The target was accessory secretory protein Asp3 from Streptococcus, or possibly a single domain of it. Its binding site consisted mostly of loops, with a few residues from strands.

Target sequence: MFRNKKSEILWGLNHKAYMYGSKIVKRQDGSVQFYNPLVPSGTEIQSWVAIQNYQADRTQPALPLLKKGHSYDLTANLEAVPTGSVFLKVSFLDRYDNEIKQLIEKSTHMTFIYPHEAYTYRISLLSAGVKELDFYNLKLEETGEEHV

Starting design, a helical minibinder of 77 residues: GSLEELYDELYELYQNYYDDDPDAFMAKMYPVLEKIEKYGDKEFKEDVKSFLKYLIRFEDSEEIKKFLRSFIKRLSQ

This is the structural model for those sequences.
């Protein structure tokens, strides 16, 4: 029996997060409490990247490289106040860091196919009015090859 | 440069890797890694080793991890 690849991604570094007026408390298990009642709508609360070139590894990318044409499940394990106030965004980028495609899901779960034209990708949490966030992890699981 | 082209080739080979053919993947990677071993300078070899370690961190295949670790060793000489 073959098993699909599964990755766990923790919050990571605060300098990738929205820091303006935010209180961010890291717990020993890597989970994070984020509090900010004044986050502008559409703000990226936190983001994660994969490696892009051999000189770009100083901050150790949090995301795995994905396989072109393969399908993936992305789950954000988090609790937001108000309920439903955090969206998932996946941005597919070319070699020059230009966004060639984006997917936004108004939930904590997304399925996607990694486009053949993507060079790398970025995952973001978007505010849709979030004031308080308990973030535990992201889970990224490969679900198959060549999915339409 | 030409060293950057070798890295780009490794990067593209990994992104096109299919789980059901690890032997084909390793066969395609091997000549590129040999060129890096032969022609890469010390700093480039350290950067490539960093990339291979990153790949291992997320790799489930013991066969692929063993292959990558063996080249990390070769590039450390």
């Amino acid at each position: 029996m073959f098993r699909n690849k599964k990755s766990e991604i923790l919050w990571g570094l605060n300098h990738k997060a929205y820091m303006y007026g935010s209180k961010i408390v890291k717990r020993q298990d890597g989970s994070v409490q984020f509090y900010n009642p004044l986050v502008p709508s559409g703000t990226e609360i936190q983001s994660w990247v994969a490696i892009q070139n051999y000189q770009a590894d100083r901050t150790q990318p949090a995301l795995p490289l994905l396989k072109k044409g393969h399908s993936y499940d992305l789950t954000a394990n988090l609790e937001a106040v108000p309920t439903g106030s955090v969206f998932l965004k996946v941005s597919f980028l070319d070699r020059y860091d230009n966004e060639i495609k984006q997917l936004i899901e108004k939930s904590t779960h997304m399925t996607f196919i990694y486009p053949h034209e993507a060079y790398t990708y970025r995952i973001s949490l978007l505010s849709a009015g979030v004031k308080e966030l308990d973030f535990y992890n992201l889970k990224l699981e490969e679900t198959g090859e060549e999915h339409v | 440069g030409s060293l950057e082209e070798l890295y780009d080739e490794l990067y593209e080979l990994y992104q096109n890797y299919y789980d059901d053919d690890p032997d084909a993947f390793m066969a395609k990677m091997y000549p590129v890694l040999e060129k890096i071993e032969k022609y890469g300078d010390k700093e480039f070899k350290e950067d490539v080793k960093s990339f291979l370690k990153y790949l291992i961190r997320f790799e489930d295949s013991e066969e692929i991890k063993k292959f990558l670790r063996s080249f990390i060793k070769r590039l450390s000489q």

All structures were predicted, and every effect on binding was assessed from those models rather than measured. Each step mutated the current lead, initially the starting design, and mutations were carried forward only when the variant took over that role.

## Step 1: E4L and E59F

Together, E4L and E59F were predicted to destabilize the complex greatly. Binder Glu4 had rested against target Tyr54, and binder Glu59 had formed a salt bridge with target Lys5. Phenylalanine cannot keep that charge pair, but the variant could not be placed reliably, and neither mutation could be blamed alone.

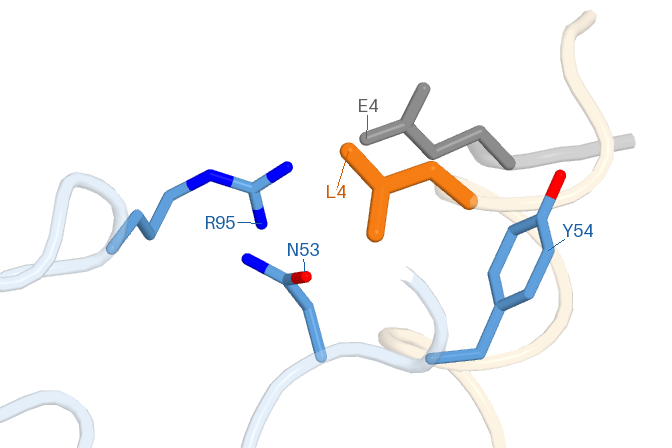
E4L near target Asn53, Tyr54 and Arg95, with the old side chain in gray, the new one in orange and target residues in blue. Here and below, any dashes link polar atoms that lie close in one sampled model; a bond that most other predictions lack is treated as absent in the text.

## Step 2: E12Q

E12Q left predicted binding essentially unchanged. The salt bridge from binder Glu12 to target Lys68 became a hydrogen bond from glutamine, suggesting that a neutral polar partner was enough for this lysine.

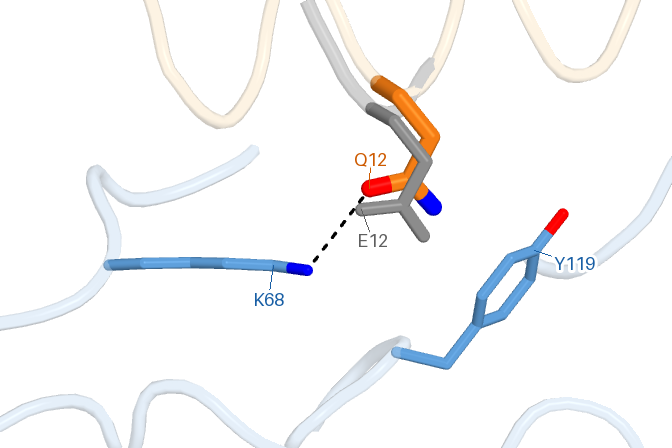
E12Q with target Lys68 and Tyr119.

## Step 3: Y7F and F71Y

The variant carrying Y7F and F71Y was predicted to bind about as well as the current lead. Like the tyrosine before it, binder Phe7 lay against target Asn53 and Tyr54, so the hydroxyl appeared dispensable. Binder position 71 had no consistent target contact with either side chain.

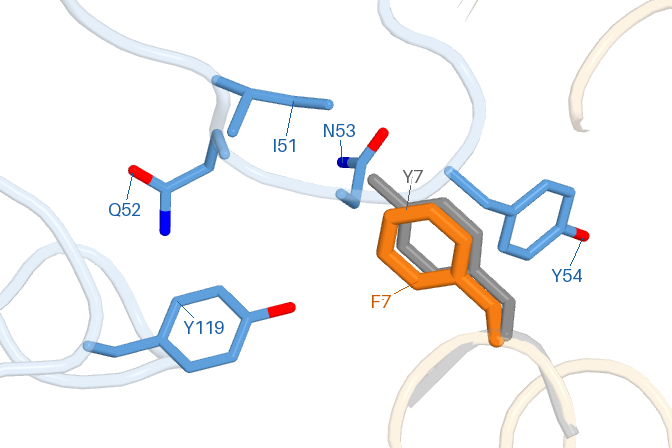
Y7F beside target Asn53 and Tyr54.

## Step 4: Y11N and E12K

Y11N with E12K was predicted to bind worse. Binder Tyr11 had contacted target Leu65 and Tyr119 and hydrogen-bonded to the latter's backbone. Asparagine may have been too short to do the same, while binder Lys12 would put a like charge near target Lys68. No dependable model of the complex emerged to test either idea.

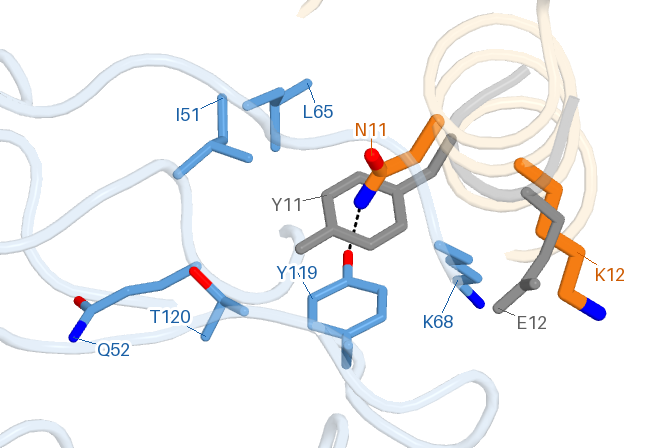
Y11N and E12K with target Leu65, Lys68 and Tyr119.

## Step 5: D8G and F58M

A large destabilization was predicted for D8G with F58M. Binder Asp8 had formed a salt bridge with target Arg95, and binder Phe58 had covered target Ala62, Leu63 and Pro64. The variant's position was uncertain. Losing the charge, losing the ring or weakening the first helix with glycine could each have contributed.

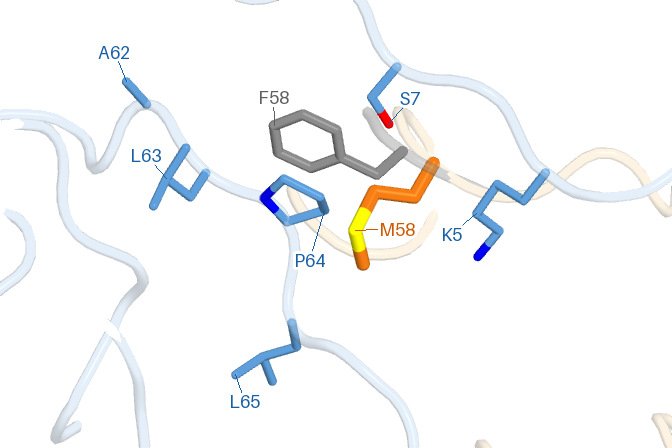
F58M laid onto the earlier design's pose, near target Ala62, Leu63 and Pro64.

## Step 6: Y11I and R57Q

Y11I and R57Q together had little effect on predicted stability. Binder Ile11 gave up tyrosine's contacts with target Tyr119 but touched target Ile51 and Leu65, suitable neighbours for an aliphatic side chain. Binder Gln57 lost arginine's hydrogen bonds to target Gln60 and the Pro61 backbone. Either those bonds mattered little or the new packing offset their loss.

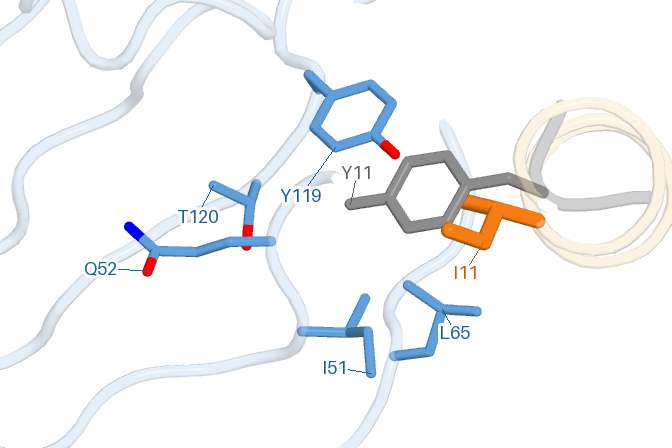
Y11I among target Ile51, Leu65 and Tyr119.

## Step 7: F58V

On its own, F58V was predicted to bind far worse. The ring of binder Phe58 had lain across target Ala62, Leu63 and Pro64, and the valine variant found no convincing bound arrangement. A small, branched side chain probably could not cover this stretch of loop, despite being hydrophobic.

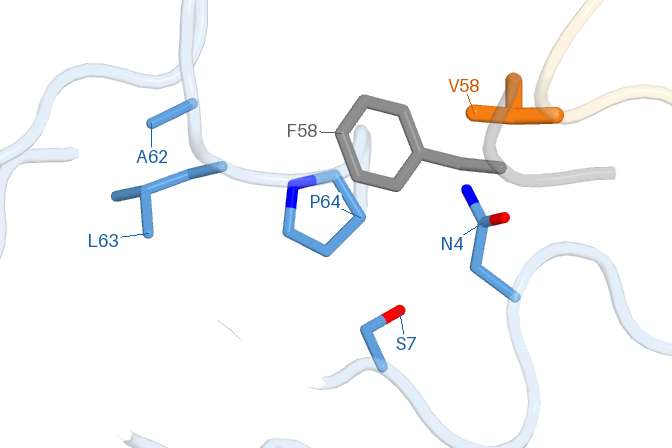
F58V with target Ala62, Leu63 and Pro64.

## Step 8: D8N and R57S

Combining D8N and R57S was predicted to destabilize the complex, and the binder's placement became unclear. Asparagine removed the charge that paired with target Arg95, and serine lacked arginine's reach toward target Gln60 and Pro61. Because the binder had tolerated losing the Arg57 bonds in step 6, Asp8 was the likelier cause, though it was not isolated.

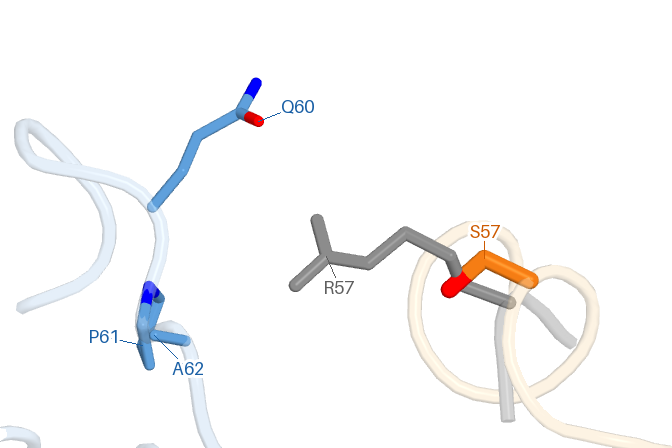
R57S laid onto the earlier design's pose, near target Gln60, Pro61 and Ala62.

## Step 9: Y11W and D47E

With Y11W and D47E, the design was predicted to bind worse. Binder Tyr11 had sat against target Leu65 and Tyr119, and binder Asp47 against target Tyr54. Both replacements were larger and may have crowded the interface, but the model was too uncertain to show this.

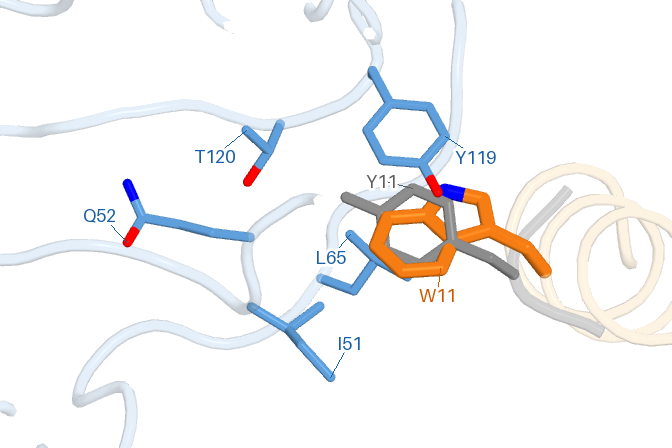
Y11W near target Ile51, Leu65 and Tyr119.

## Step 10: D19E

D19E made no appreciable difference to predicted binding. Binder Asp19 had paired with target Lys67 while lying near the like-charged target Glu142, whereas glutamate only grazed target Phe2. The lost attraction and the relieved repulsion may have cancelled.

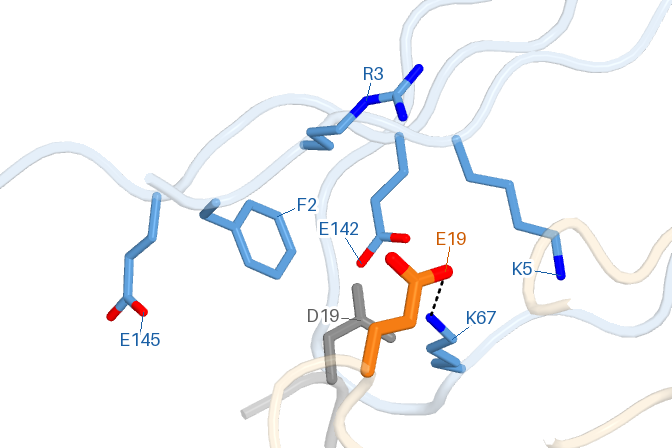
D19E with target Phe2, Lys67 and Glu142.

## Step 11: Y11K

Y11K was predicted to stabilize the complex greatly, and the variant became the current lead. Binder Lys11 kept tyrosine's packing with target Leu65 and Tyr119 and its hydrogen bond to the Tyr119 backbone. New hydrogen bonds joined binder Asp8 to target Tyr119, binder Gln15 to the target Leu66 backbone, and the binder Glu43 backbone to target Arg58, while a few other contacts disappeared.

Lysine's slender chain and terminal amine may have combined packing and hydrogen bonding more comfortably than the shorter or bulkier residues tried here. The contacts alone did not explain the size of the gain.

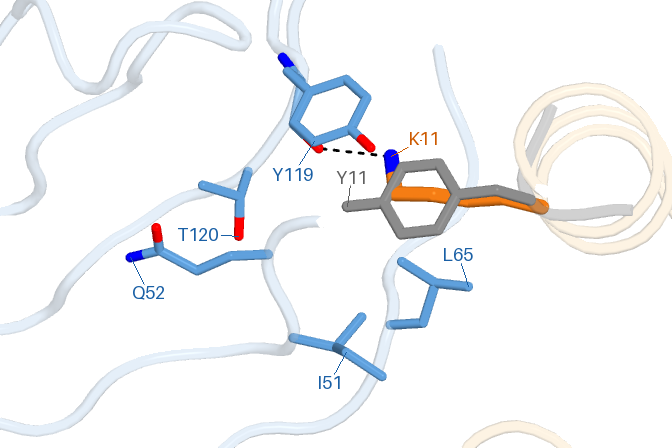
Y11K among target Ile51, Leu65 and Tyr119.

## Step 12: E43R and E59R

The pair E43R and E59R was predicted to bind far worse. Binder Glu43 had bonded through its backbone to target Arg58, and binder Glu59 now only brushed target Lys5. Placing arginines near these positive residues could have caused repulsion, although no trustworthy bound structure was obtained.

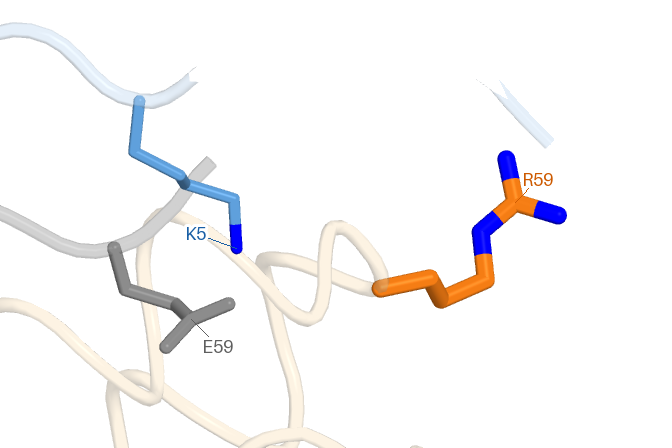
E59R laid onto the earlier design's pose, near target Lys5.

## Step 13: D47Y and L55F

D47Y with L55F was predicted to destabilize the complex severely. Binder Tyr47 still touched target Tyr54 and hydrogen-bonded to the target Asn53 backbone, but lacked the salt bridge that aspartate made with target Arg58 in the current lead. Binder Phe55 lost leucine's contact with target Leu65, as did binder Phe51. The added bulk seemed to have disturbed both charge pairing and hydrophobic packing.

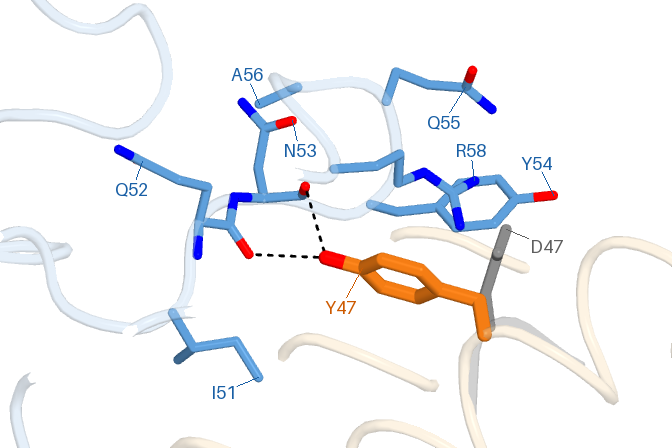
D47Y with target Asn53, Tyr54 and Arg58.

## Step 14: F58M and E59A

Much worse binding was predicted for F58M with E59A. The binder shifted, with its Met58 meeting target Arg3 and Asn4 instead of Leu63 and Pro64, and its Ala59 meeting target Phe2 instead of Lys5. Binder Lys11 also lost its packing with target Tyr119. As in steps 5 and 7, this suggested that the Phe58 ring helped hold the binder in place, although E59A may have contributed.

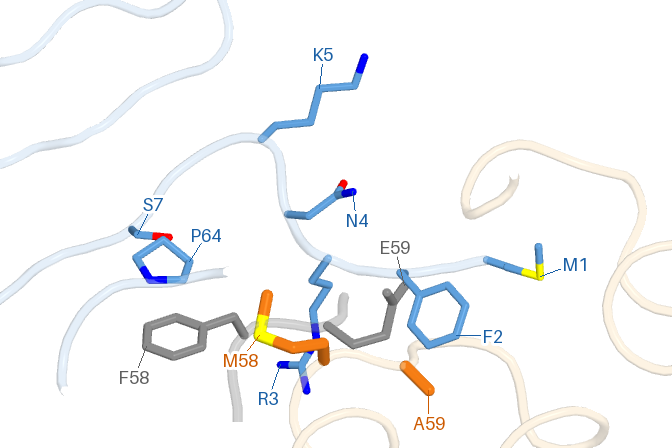
F58M and E59A with target Phe2, Arg3, Asn4 and Pro64.

## Step 15: Y7M and Y54G

Y7M and Y54G together were predicted to destabilize the complex markedly. Binder Tyr54 had nestled among target Ile51, Pro61, Pro64 and Leu65, hydrogen-bonding to the Leu63 and Leu65 backbones, whereas glycine merely skimmed target Gln60. Binder Met7 lost tyrosine's contacts with target Gln52, Asn53 and Tyr54, and the binder moved. Removing the well-connected binder Tyr54 was plausibly the greater loss, but it was not tested separately.

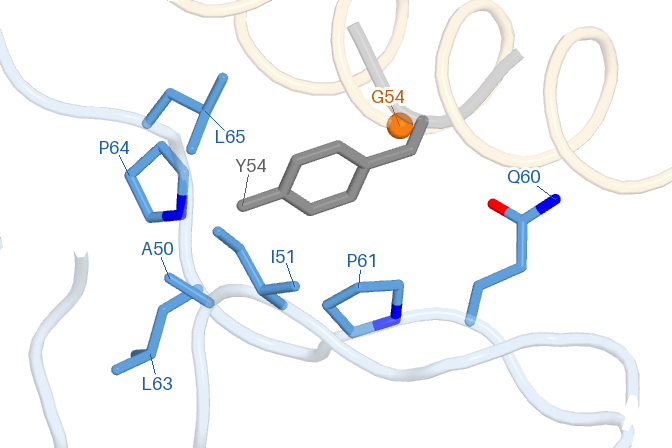
Y54G with target Ile51, Gln60, Pro61, Leu63, Pro64 and Leu65.

## Step 16: E12V and E46D

The variant with E12V and E46D was predicted to bind worse. Binder Val12 lost the salt bridge to target Lys68 and, unlike glutamine in step 2, could offer no side-chain hydrogen bond instead. Binder Asp46 lost glutamate's marginal contact with target Arg58. The result fitted a preference for a hydrogen-bond acceptor at position 12, without establishing it.

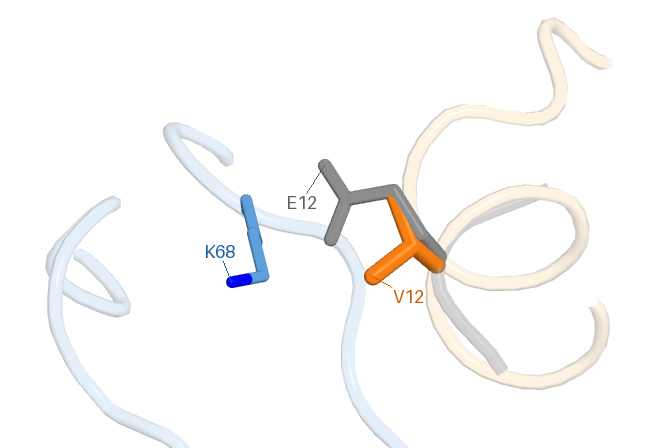
E12V near target Lys68.

## Step 17: E4P and Q15K

For E4P with Q15K, the prediction was a far less stable complex, with no well-defined binder position. Binder Glu4 had touched target Tyr54, while binder Gln15 had contacted target Leu65 and Lys68 and bonded to the Leu66 and Lys68 backbones. Proline may have distorted the first helix, and lysine may have been repelled by target Lys67 and Lys68.

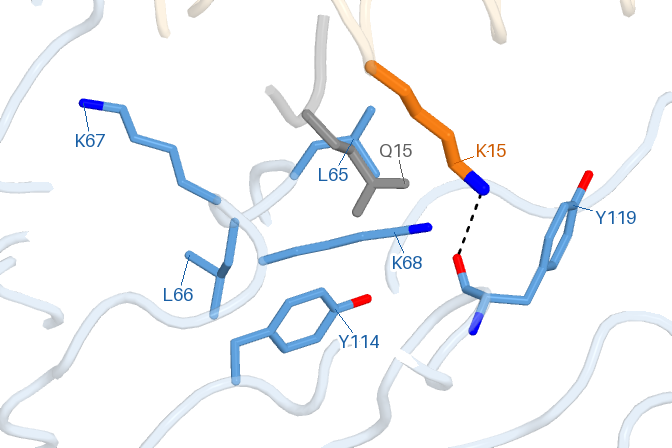
Q15K with target Leu65, Leu66, Lys67 and Lys68.

## Step 18: D20E and S50F

D20E with S50F was predicted to bind better, and this variant became the current lead. Binder Ser50 had touched only target Arg58. Phenylalanine extended across target Ile51, Arg58, Thr59, Gln60 and Pro61, and its backbone hydrogen-bonded to Gln60. Binder position 20 went from no lasting contact to a faint one with target Phe2. The ring's broader coverage was therefore the likelier source of the gain, although the mutations were not separated.

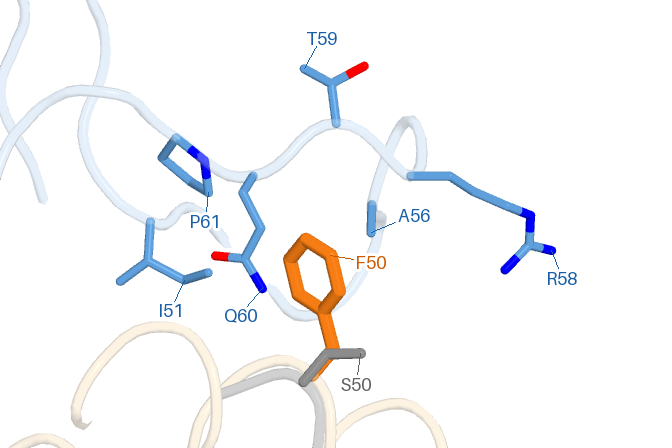
S50F with target Ile51, Arg58, Thr59, Gln60 and Pro61.

## Step 19: Y14R

Y14R alone was predicted to bind far worse. Arginine still touched target Leu65, as binder Tyr14 had, but the binder shifted. Its Phe50 and Phe51 left target Ile51, and its Tyr7 lost a hydrogen bond to the target Gln52 backbone. A flexible, charged side chain probably supported this hydrophobic region less well than a ring.

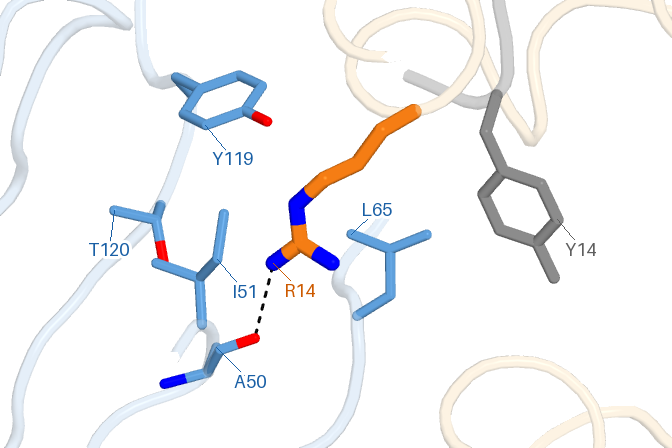
Y14R near target Ile51, Leu65 and Tyr119, with the old binder laid onto the new pose.

## Design requirements

The best design came from step 18 and carried Y11K, D20E and S50F. It had a confidently modelled interface and was predicted to bind far better than the starting design.

Final sequence: GSLEELYDELKELYQNYYDEDPDAFMAKMYPVLEKIEKYGDKEFKEDVKFFLKYLIRFEDSEEIKKFLRSFIKRLSQ

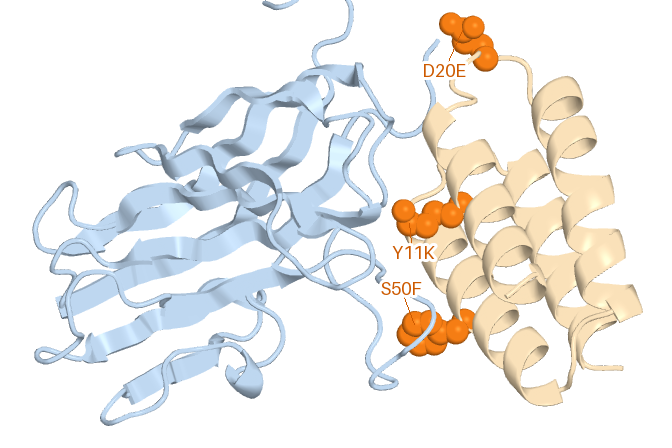
The final complex, with the target in pale blue, the binder in pale orange and side chains that differ from the start as orange spheres.

The predictions favored aromatic coverage of target Ile51 and the loop from Pro61 to Leu65. Binder Phe58 and Tyr14 had the clearest support, from single mutations. Evidence for binder Phe50, Tyr54 and Leu55 came from paired mutations, and for Phe51 from contacts alone. At binder position 11, lysine was preferred, reaching past target Leu65 to the Tyr119 backbone.

Around this core, the models favored acidic or polar partners for the target's basic residues: binder Asp8 for Arg95, Glu12 or Gln12 for Lys68, and Glu59 near the target's N-terminus. They also favored keeping binder Gln15 against the target backbone and a ring at binder position 7, while positions 19 and 71 accepted conservative changes.

The predictions argued against replacing the rings at binder positions 14, 54 and 58 with small or flexible residues. More tentatively, they disfavored extra bulk at positions 47 and 55, glycine or proline within the contacting helices, and positive charges at positions 12, 15, 43 and 59.